# Designing an antibody Fv against a Mycolicibacterium DUF732 protein

The target is a DUF732 domain-containing protein from Mycolicibacterium, possibly a single domain of it.

Target sequence: MAALLVGAGGVVAAAPANAGKDDDEFIELLDIEGVPYANETEVIRAGKQYCLDRSRPNANMGQVNNDVMTKMEWSISELQDFARSAMRTLC

Starting Fv: VH: EVKLVESGGGLVKPGGSLKLSCAASGFTVDEYYMSWVRQTADKRLEWVASINASGRTSYSGSVKGRFTISRDIARNILYLQMSSLRSEDTAMYYCARLDLDLKGLDYWGQGTLVTVSA VL: DVVVTQTPLSLPVSLGDQASISCRSSQSLRRSKRKNHLEWYLQKPGQSPKLLIYKVSNRASGVPDRFSGSGSGTDFTLKISRVEAEDLGVYYCFQVHNGIFTFGGGTKLEIK

Predicted structure:
Amino acid sequence: MAALLVGAGGVVAAAPANAGKDDDEFIELLDIEGVPYANETEVIRAGKQYCLDRSRPNANMGQVNNDVMTKMEWSISELQDFARSAMRTLC
Amino acid sequence: EVKLVESGGGLVKPGGSLKLSCAASGFTVDEYYMSWVRQTADKRLEWVASINASGRTSYSGSVKGRFTISRDIARNILYLQMSSLRSEDTAMYYCARLDLDLKGLDYWGQGTLVTVSA
Amino acid sequence: DVVVTQTPLSLPVSLGDQASISCRSSQSLRRSKRKNHLEWYLQKPGQSPKLLIYKVSNRASGVPDRFSGSGSGTDFTLKISRVEAEDLGVYYCFQVHNGIFTFGGGTKLEIK
């Protein structure tokens, strides 16, 4: 989730200046960790969705994690590596 | 402050076994992606094995099935159990830490020599 | 599987010369073409390798600005604008693809 910055006299939407850079960093970490993914677009979307799901009030992280593991066909350790990479970059 | 010290190298016959240790200080071994990298006499570097923060391991094809990377978090030690050793496993074995922010092996030990000879 | 080819294998220079070292990786069919995961390491005589450049072009802490990295896709270059005695040793490029770590064969920078 992009940060929302409030400027003087108004609301300024969070600049996307780091959006592509954060995506690149995320993929770089996944590649280093060896987390398998079919394509970059899909896994970036999954990472951003993970950050959104995690930030919801009353988030059920057990369910969020199981849904990601099922969709991506990951083991628990691959999920852990994915989540850590998302937290360091996209979240 | 970060320091990596390898030990356990020596002379061993083909088919033998050896267990290397890497004592870490200045960080804990489960905070980082930890690797073993070896250097042969011709100065080539070859990645051997890694274990990441989650405990997930990976191995180069040349050692898979013969070597096992592991760690003792309480003692802050990384291990490499080597079995079925061959002459081509002769090398200086380095322990190295990968920093996920820098994306590089930022600290290396001084190495421990393994010689596999009849 | 990724193969990393480094050239030249030996690079004799005079102090103060420019030096250029090339690293070419084979293309993985399953790999993004994004520019990442290329590092350069220097191993001085009698020492362990040390990180010199990360993410293609970023100098590690304490690395002088005479070192620069560049490249994209499969072709990468390390340049040293004015070689000093402390720069002598063996240089390695390094890549990660799908959790597999691959070093180049090394380039020995040595005095003519």
């Amino acid at each position: 989730m992009a940060a929302l910055l409030v400027g003087a006299g108004g609301v300024v939407a969070a600049a996307p200046a780091n959006a592509g850079k954060d995506d690149d960093e995320f993929i770089e970490l996944l590649d280093i960790e060896g987390v398998p993914y079919a394509n970059e677009t899909e896994v970036i979307r999954a990472g951003k969705q993970y950050c959104l799901d995690r930030s919801r009030p009353n988030a059920n992280m057990g369910q969020v994690n199981n849904d990601v593991m099922t969709k991506m066909e990951w083991s628990i350790s691959e999920l852990q590596d994915f989540a850590r990479s998302a937290m360091r970059t996209l979240c | 402050e970060v320091k990596l010290v390898e030990s356990g190298g020596g002379l061993v016959k083909p088919g033998g076994s050896l267990k290397l240790s890497c004592a870490a200080s200045g960080f804990t071994v489960d905070e980082y992606y930890m690797s073993w990298v070896r250097q042969t006499a011709d100065k080539r570097l070859e990645w051997v094995a890694s274990i990441n923060a989650s405990g997930r391991t990976s191995y180069s094809g040349s050692v898979k099935g013969r070597f096992t990377i592991s760690r003792d978090i309480a003692r802050n030690i990384l291990y490499l159990q080597m079995s079925s050793l061959r002459s081509e496993d002769t090398a200086m074995y380095y322990c190295a830490r990968l920093d996920l922010d820098l994306k590089g092996l930022d600290y290396w030990g001084q190495g421990t020599l393994v010689t596999v000879s009849a | 599987d990724v193969v990393v080819t480094q050239t030249p294998l030996s690079l004799p220079v005079s102090l103060g010369d420019q030096a250029s070292i090339s690293c070419r990786s084979s293309q993985s069919l399953r790999r993004s073409k994004r520019k990442n995961h290329l590092e350069w390491y220097l191993q001085k005589p009698g020492q362990s390798p040390k990180l010199l450049i990360y993410k293609v072009s970023n100098r590690a802490s304490g690395v002088p600005d005479r070192f620069s990295g560049s490249g994209s896709g499969t072709d990468f270059t390390l340049k040293i604008s004015r070689v000093e005695a402390e720069d002598l040793g063996v240089y390695y490029c390094f890549q990660v693809h799908n959790g597999i770590f691959t070093f180049g064969g090394g380039t020995k920078l040595e005095i003519k």

The site is largely acidic and spans a helix from Asp24 to Glu33, the following loop, Glu40, and a helical stretch from Ser77 to Arg88. Binder residues carry H: (heavy) or L: (light), target residues have no prefix, and numbering is sequential along each chain. Each mutant is compared with the parent, the best design so far. All structures and outcomes are computed, with no experimental confirmation.

## CDR-H3 and the light-chain loops

Q: Is predicted binding lower or higher after H:L100H + L:G99N?

A: Neither; essentially the same. H:Leu100 lies against Leu29, Ile32 and Glu33, whereas histidine hydrogen-bonds to Arg88, and H:Asp101 loses its salt bridge to that arginine. L:Asn99 keeps the backbone bond to Asp31 and adds contact with Gly34. Gains and losses may cancel.

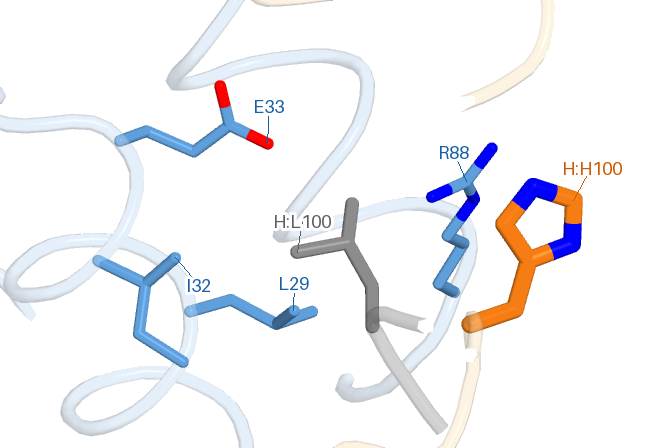
H:L100H near Leu29, Ile32, Glu33 and Arg88, with the old side chain gray, the new one orange and target residues blue. These views use one predicted model apiece and draw its polar contacts as dashes; some don't hold up in repeat predictions, and the text doesn't count them.

Q: True or false: H:L100G + L:R34I is predicted to bind less tightly than the parent.

A: True, and the mutant cannot be placed reliably. Glycine removes the leucine's nonpolar surface, and isoleucine cannot replace the salt bridges from L:Arg34 to Asp24 and Glu40. Either loss could be responsible.

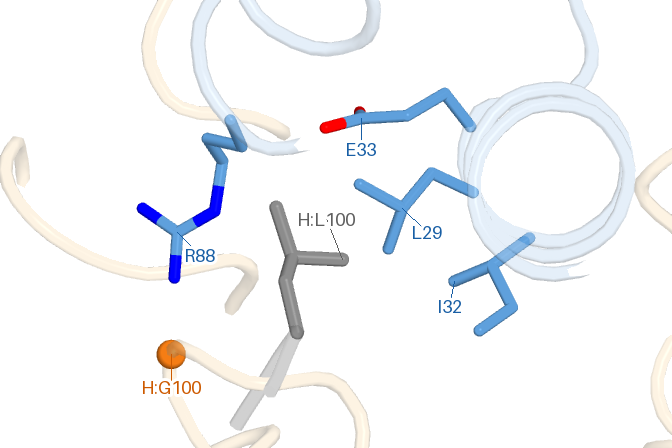
H:L100G overlaid on the parent's pose, near Leu29, Ile32, Glu33 and Arg88.

Q: Is L:K35R bad news for predicted binding?

A: No, neither good nor bad. The charge is conserved, and neither side chain makes lasting contact with the target.

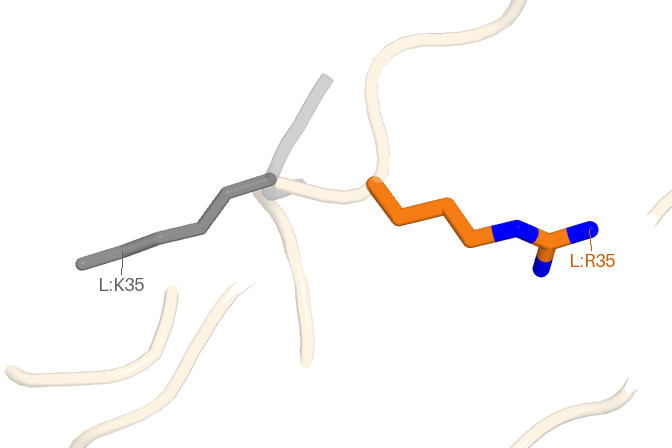
L:K35R, with no target residue close enough to draw.

## CDR-H2 and the loops around Ile32

Q: Say whether H:N52S + H:A53I raises predicted binding.

A: It doesn't; binding is flat. H:Asn52 hydrogen-bonds to Glu33 and Asp81, while the shorter serine reaches only Asp81. H:Ile53 rests against Arg84, which alanine only grazes, perhaps making up the difference.

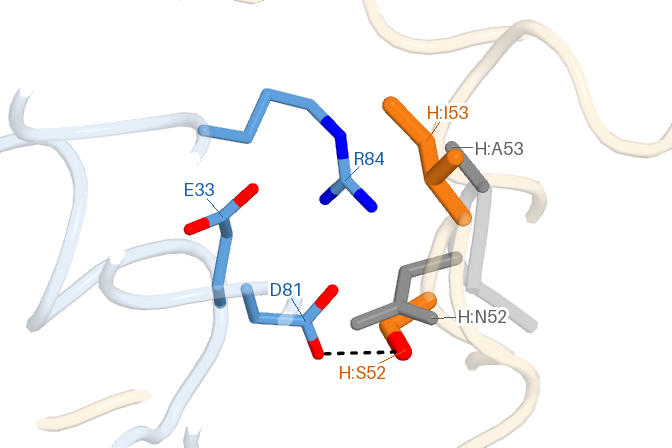
H:N52S + H:A53I near Glu33, Asp81 and Arg84.

Q: Should H:L98F be considered a predicted downgrade from the parent?

A: No, an upgrade, and it becomes the parent. Both side chains meet Ile32, but the larger ring may cover that nonpolar residue better. Contacts also shift elsewhere: H:Arg56 gains a salt bridge to Glu78, while L:Lys55 loses its bridge to Glu25.

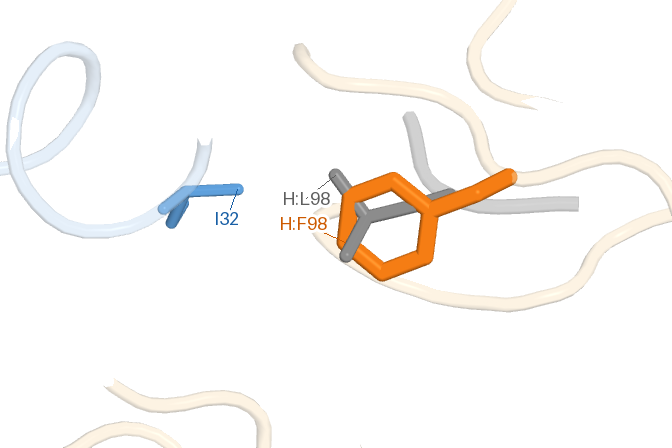
H:L98F beside Ile32.

Q: Does L:N98Y leave predicted binding lower or higher?

A: Neither; it is about the same. The bond to Asp31 runs between backbones and survives. The ring adds contact with Asp31 and Gly34, to no evident benefit.

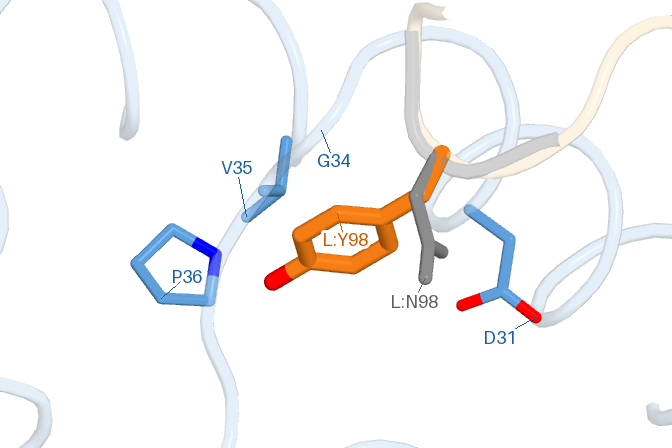
L:N98Y near Asp31, Gly34, Val35 and Pro36.

Q: True or false: H:R56P is expected to bind less tightly than the parent.

A: True, far less tightly, with no dependable pose. H:Arg56 hydrogen-bonds to the backbone of Glu33 and Gly34, lies along Ser77 and Glu78, and forms salt bridges with Glu78 and Asp81. Proline has no charge or hydrogen-bond donor to sustain that network.

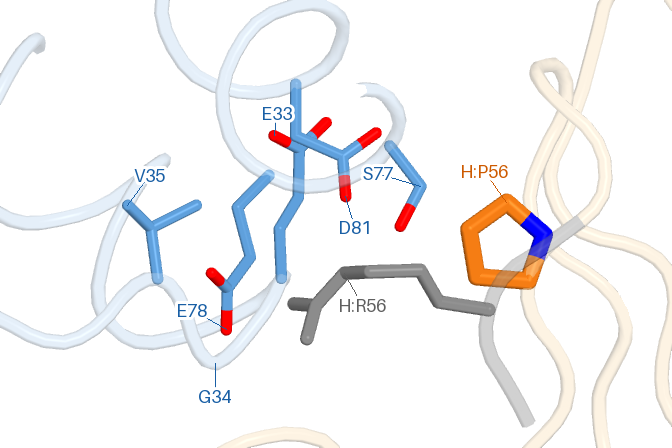
H:R56P near Glu33, Gly34, Ser77, Glu78 and Asp81.

Q: Is H:S58H + L:H37S bad news for modelled binding?

A: No, it's good news, and both changes enter the parent. H:His58 brushes Glu33 and Gly34, where serine has no stable contact. L:Ser37 only skims Glu28, which histidine presses against. Elsewhere, H:Tyr33 gains a hydrogen bond to the Ile32 backbone and H:Leu100 reaches Arg88. The benefit may be indirect, and neither change can be credited alone.

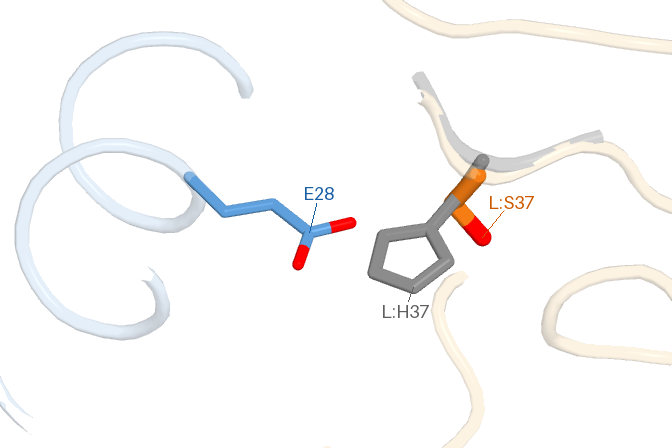
L:H37S beside Glu28, with the old binder overlaid on the new pose.

## The acidic patches

Q: Say whether H:K103N raises predicted binding.

A: It doesn't; it lowers it sharply. H:Lys103 forms a salt bridge with Glu25 and lies across Glu28 and Ile32. Short, neutral asparagine merely grazes Ile32, and H:Tyr33 loses contacts too. The position seems to need reach, positive charge or both.

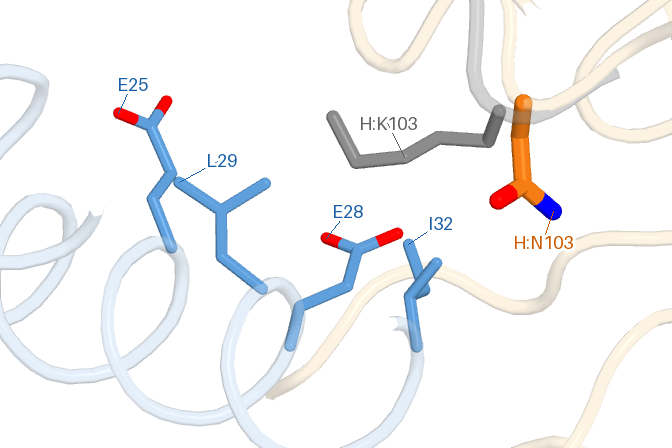
H:K103N near Glu25, Glu28, Leu29 and Ile32.

Q: Should H:R56V count as a predicted downgrade?

A: Yes, a large one. Valine keeps contact with Ser77 but gives up the arginine's backbone hydrogen bonds and salt bridges. A small nonpolar group appears ill suited to this acidic spot.

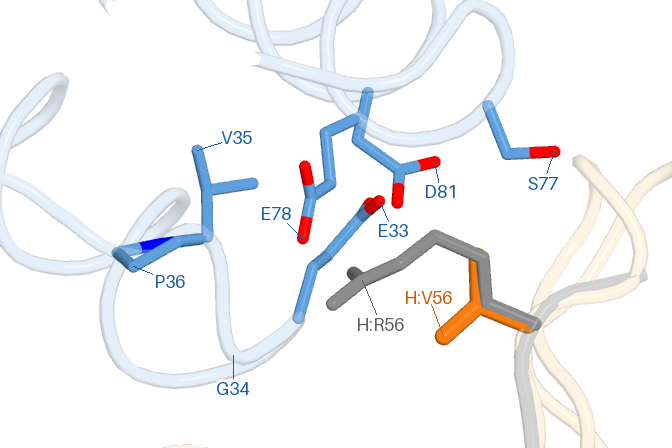
H:R56V near Glu33, Gly34, Ser77, Glu78 and Asp81.

Q: Is predicted binding lower or higher after H:R56L?

A: Much lower. Leucine is longer than valine, yet makes only glancing contact with Glu33 and Asp81, and H:Ser54 loses its hydrogen bond to Arg84. Nonpolar bulk apparently cannot replace arginine's polar tip.

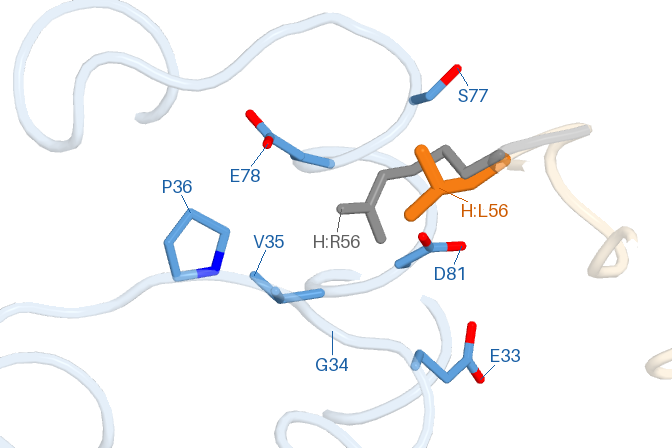
H:R56L near Glu33, Gly34, Ser77, Glu78 and Asp81.

## The helix and its adjoining loop

Q: True or false: H:L100P + L:G99K is predicted to bind less tightly than the parent.

A: True, it binds less tightly. H:Leu100 sits against Leu29, Glu33 and Arg88, whereas proline hardly reaches Leu29 and Arg88. L:Lys99 preserves the backbone bond to Asp31 and adds contact with Gly34. Lost packing is a plausible cause, though the changes are not tested separately.

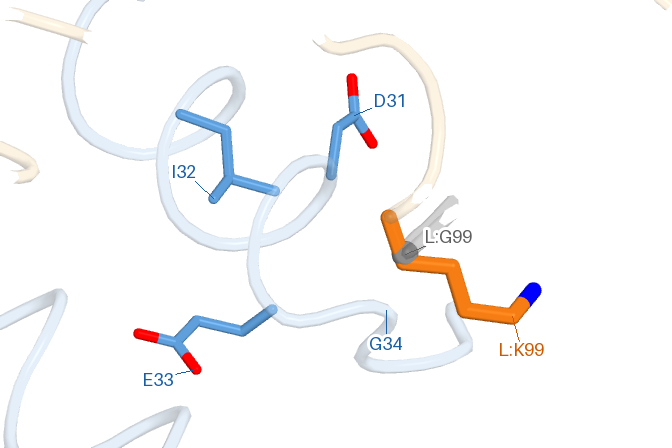
L:G99K near Asp31, Ile32, Glu33 and Gly34.

Q: Is H:A53W + H:K103Y bad news for predicted binding?

A: Yes, very bad news, and no trustworthy pose emerges. Tyrosine removes the lysine's charge pairing with Glu25, a loss shared with H:K103N. Tryptophan may also crowd Arg84, so the blame cannot be divided.

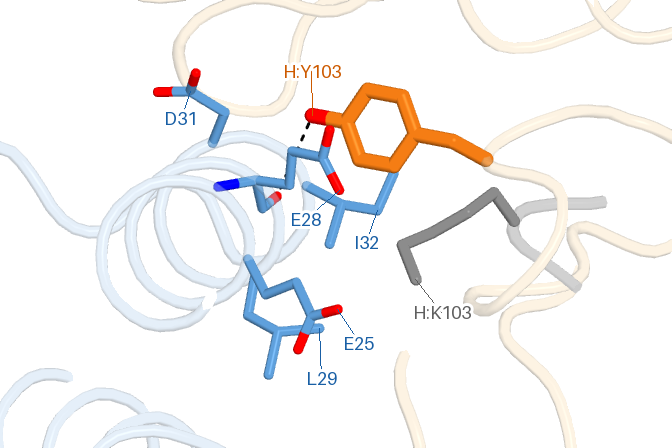
H:K103Y near Glu25, Glu28, Leu29, Asp31 and Ile32.

Q: Say whether H:Y33D + L:G99A raises predicted binding.

A: It does, and both changes are carried forward. H:Asp33 gives up the tyrosine's contacts with Ile32 and Glu33 and puts a negative charge near Glu33, which ought to be unfavorable. L:Ala99 keeps the backbone bond to Asp31. Meanwhile, H:Asn52 and H:His58 gain hydrogen bonds to the Glu33 backbone. Removing the ring may let them approach, or alanine may steady its loop; the changed residues' own contacts do not explain the gain.

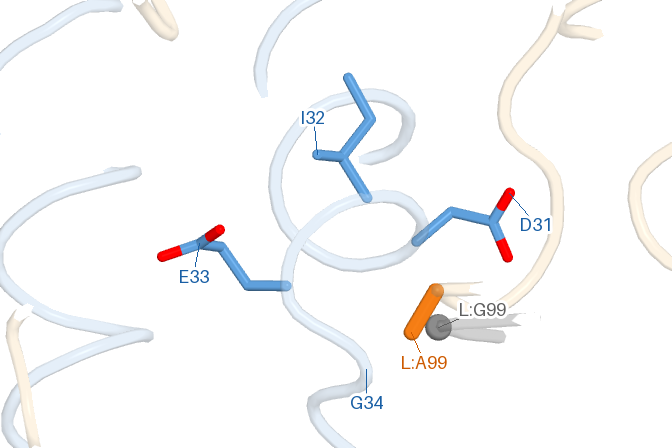
L:G99A near Asp31, Ile32, Glu33 and Gly34.

## CDR-L1 and CDR-H2

Q: Should L:R34H + L:V96I be considered a predicted downgrade?

A: Yes, a severe one, and the pose shifts. L:Arg34 pairs with Glu40, but histidine instead bonds to the Cys91 backbone. L:Val96 rests on Ile32, but isoleucine ends up against Arg88. Lost charge or added bulk could each dislodge the light chain.

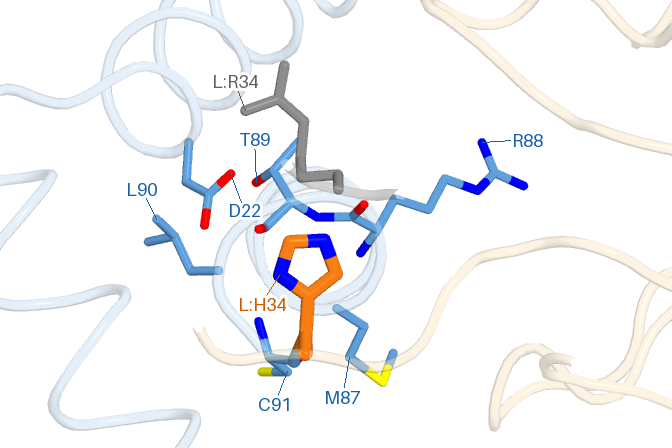
L:R34H near Asp22 and Met87 to Cys91, with the old binder overlaid on the new pose.

Q: Is expected binding lower or higher after H:R56K + L:S37P?

A: Far lower, with no reliable placement. Lysine keeps the charge but lacks arginine's broad, hydrogen-bonding guanidinium group. Proline removes the hydrogen bond that L:Ser37 now makes to Glu28 and may distort the loop. The pair therefore leaves open whether lysine alone would serve.

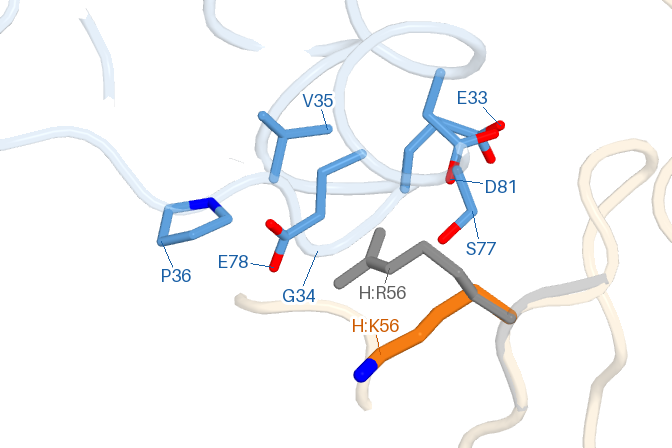
H:R56K overlaid on the parent's pose, near Glu33, Gly34, Ser77, Glu78 and Asp81.

Q: True or false: L:S37R is predicted to bind less tightly than the parent.

A: False; binding is roughly equal. Arginine trades the serine's hydrogen bond to Glu28 for salt bridges with Glu25 and Glu28. H:Lys103 already pairs with those acids, so more charge may add little, and L:Arg31 loses its hydrogen bond to Tyr37.

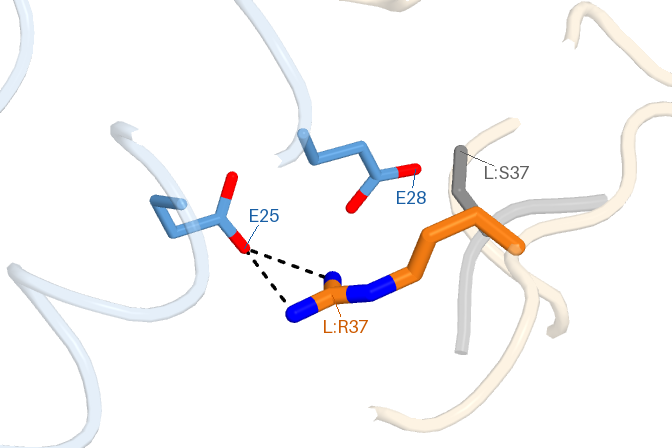
L:S37R beside Glu25 and Glu28.

Q: Is H:N52I bad news for predicted binding?

A: Yes, it's bad news. H:Asn52 hydrogen-bonds to the Glu33 backbone and to Asp81, while isoleucine only leans on Glu33. Serine, tolerated in an earlier pair, keeps the Asp81 bond, suggesting that a polar group matters here.

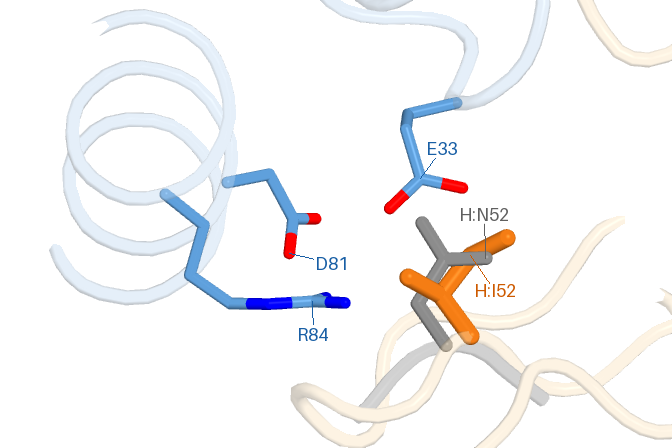
H:N52I near Glu33, Asp81 and Arg84.

## What this target wants

The best design combines H:Y33D + H:S58H + H:L98F + L:H37S + L:G99A. It has a confidently modelled interface and is predicted to bind far better than the starting Fv.

Final Fv: VH: EVKLVESGGGLVKPGGSLKLSCAASGFTVDEYDMSWVRQTADKRLEWVASINASGRTHYSGSVKGRFTISRDIARNILYLQMSSLRSEDTAMYYCARFDLDLKGLDYWGQGTLVTVSA VL: DVVVTQTPLSLPVSLGDQASISCRSSQSLRRSKRKNSLEWYLQKPGQSPKLLIYKVSNRASGVPDRFSGSGSGTDFTLKISRVEAEDLGVYYCFQVHNAIFTFGGGTKLEIK

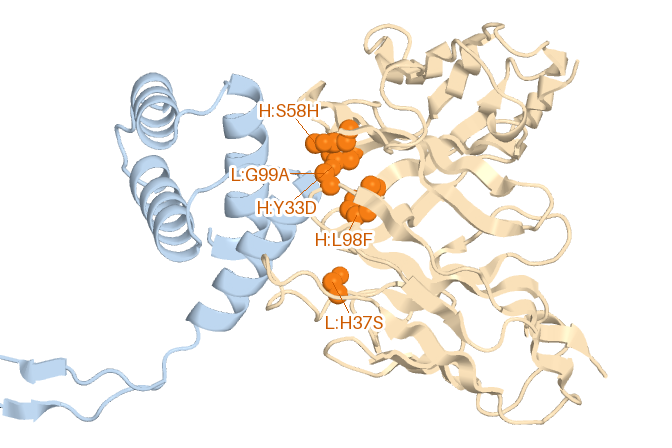
The whole final complex, with the target pale blue, the binder pale orange and the changed side chains as orange spheres.

The predictions favor long, positive side chains at specific acidic patches: H:Arg56 between Asp81 and the backbone of Glu33 and Gly34, and H:Lys103 at Glu25 and Glu28. L:Arg34 at Glu40 also looks worth keeping, although it is only changed in pairs. A small hydrogen-bonding residue suits H:52, facing Asp81.

Among these charges, the models favor nonpolar cover for Ile32, from H:Phe98 and L:Val96, and a substantial side chain such as H:Leu100 by Leu29 and Arg88. L:98 and L:99 hold Asp31 through the backbone and accept some variety. H:Asp33, H:His58, L:Ser37 and L:Ala99 are favored only as the pairs in which they arrive.

The predictions argue against neutral replacements at H:56 or H:103, a nonpolar residue at H:52 and, less certainly, glycine or proline at H:100. Extra positive charge at L:37 brings no predicted gain, even with new salt bridges.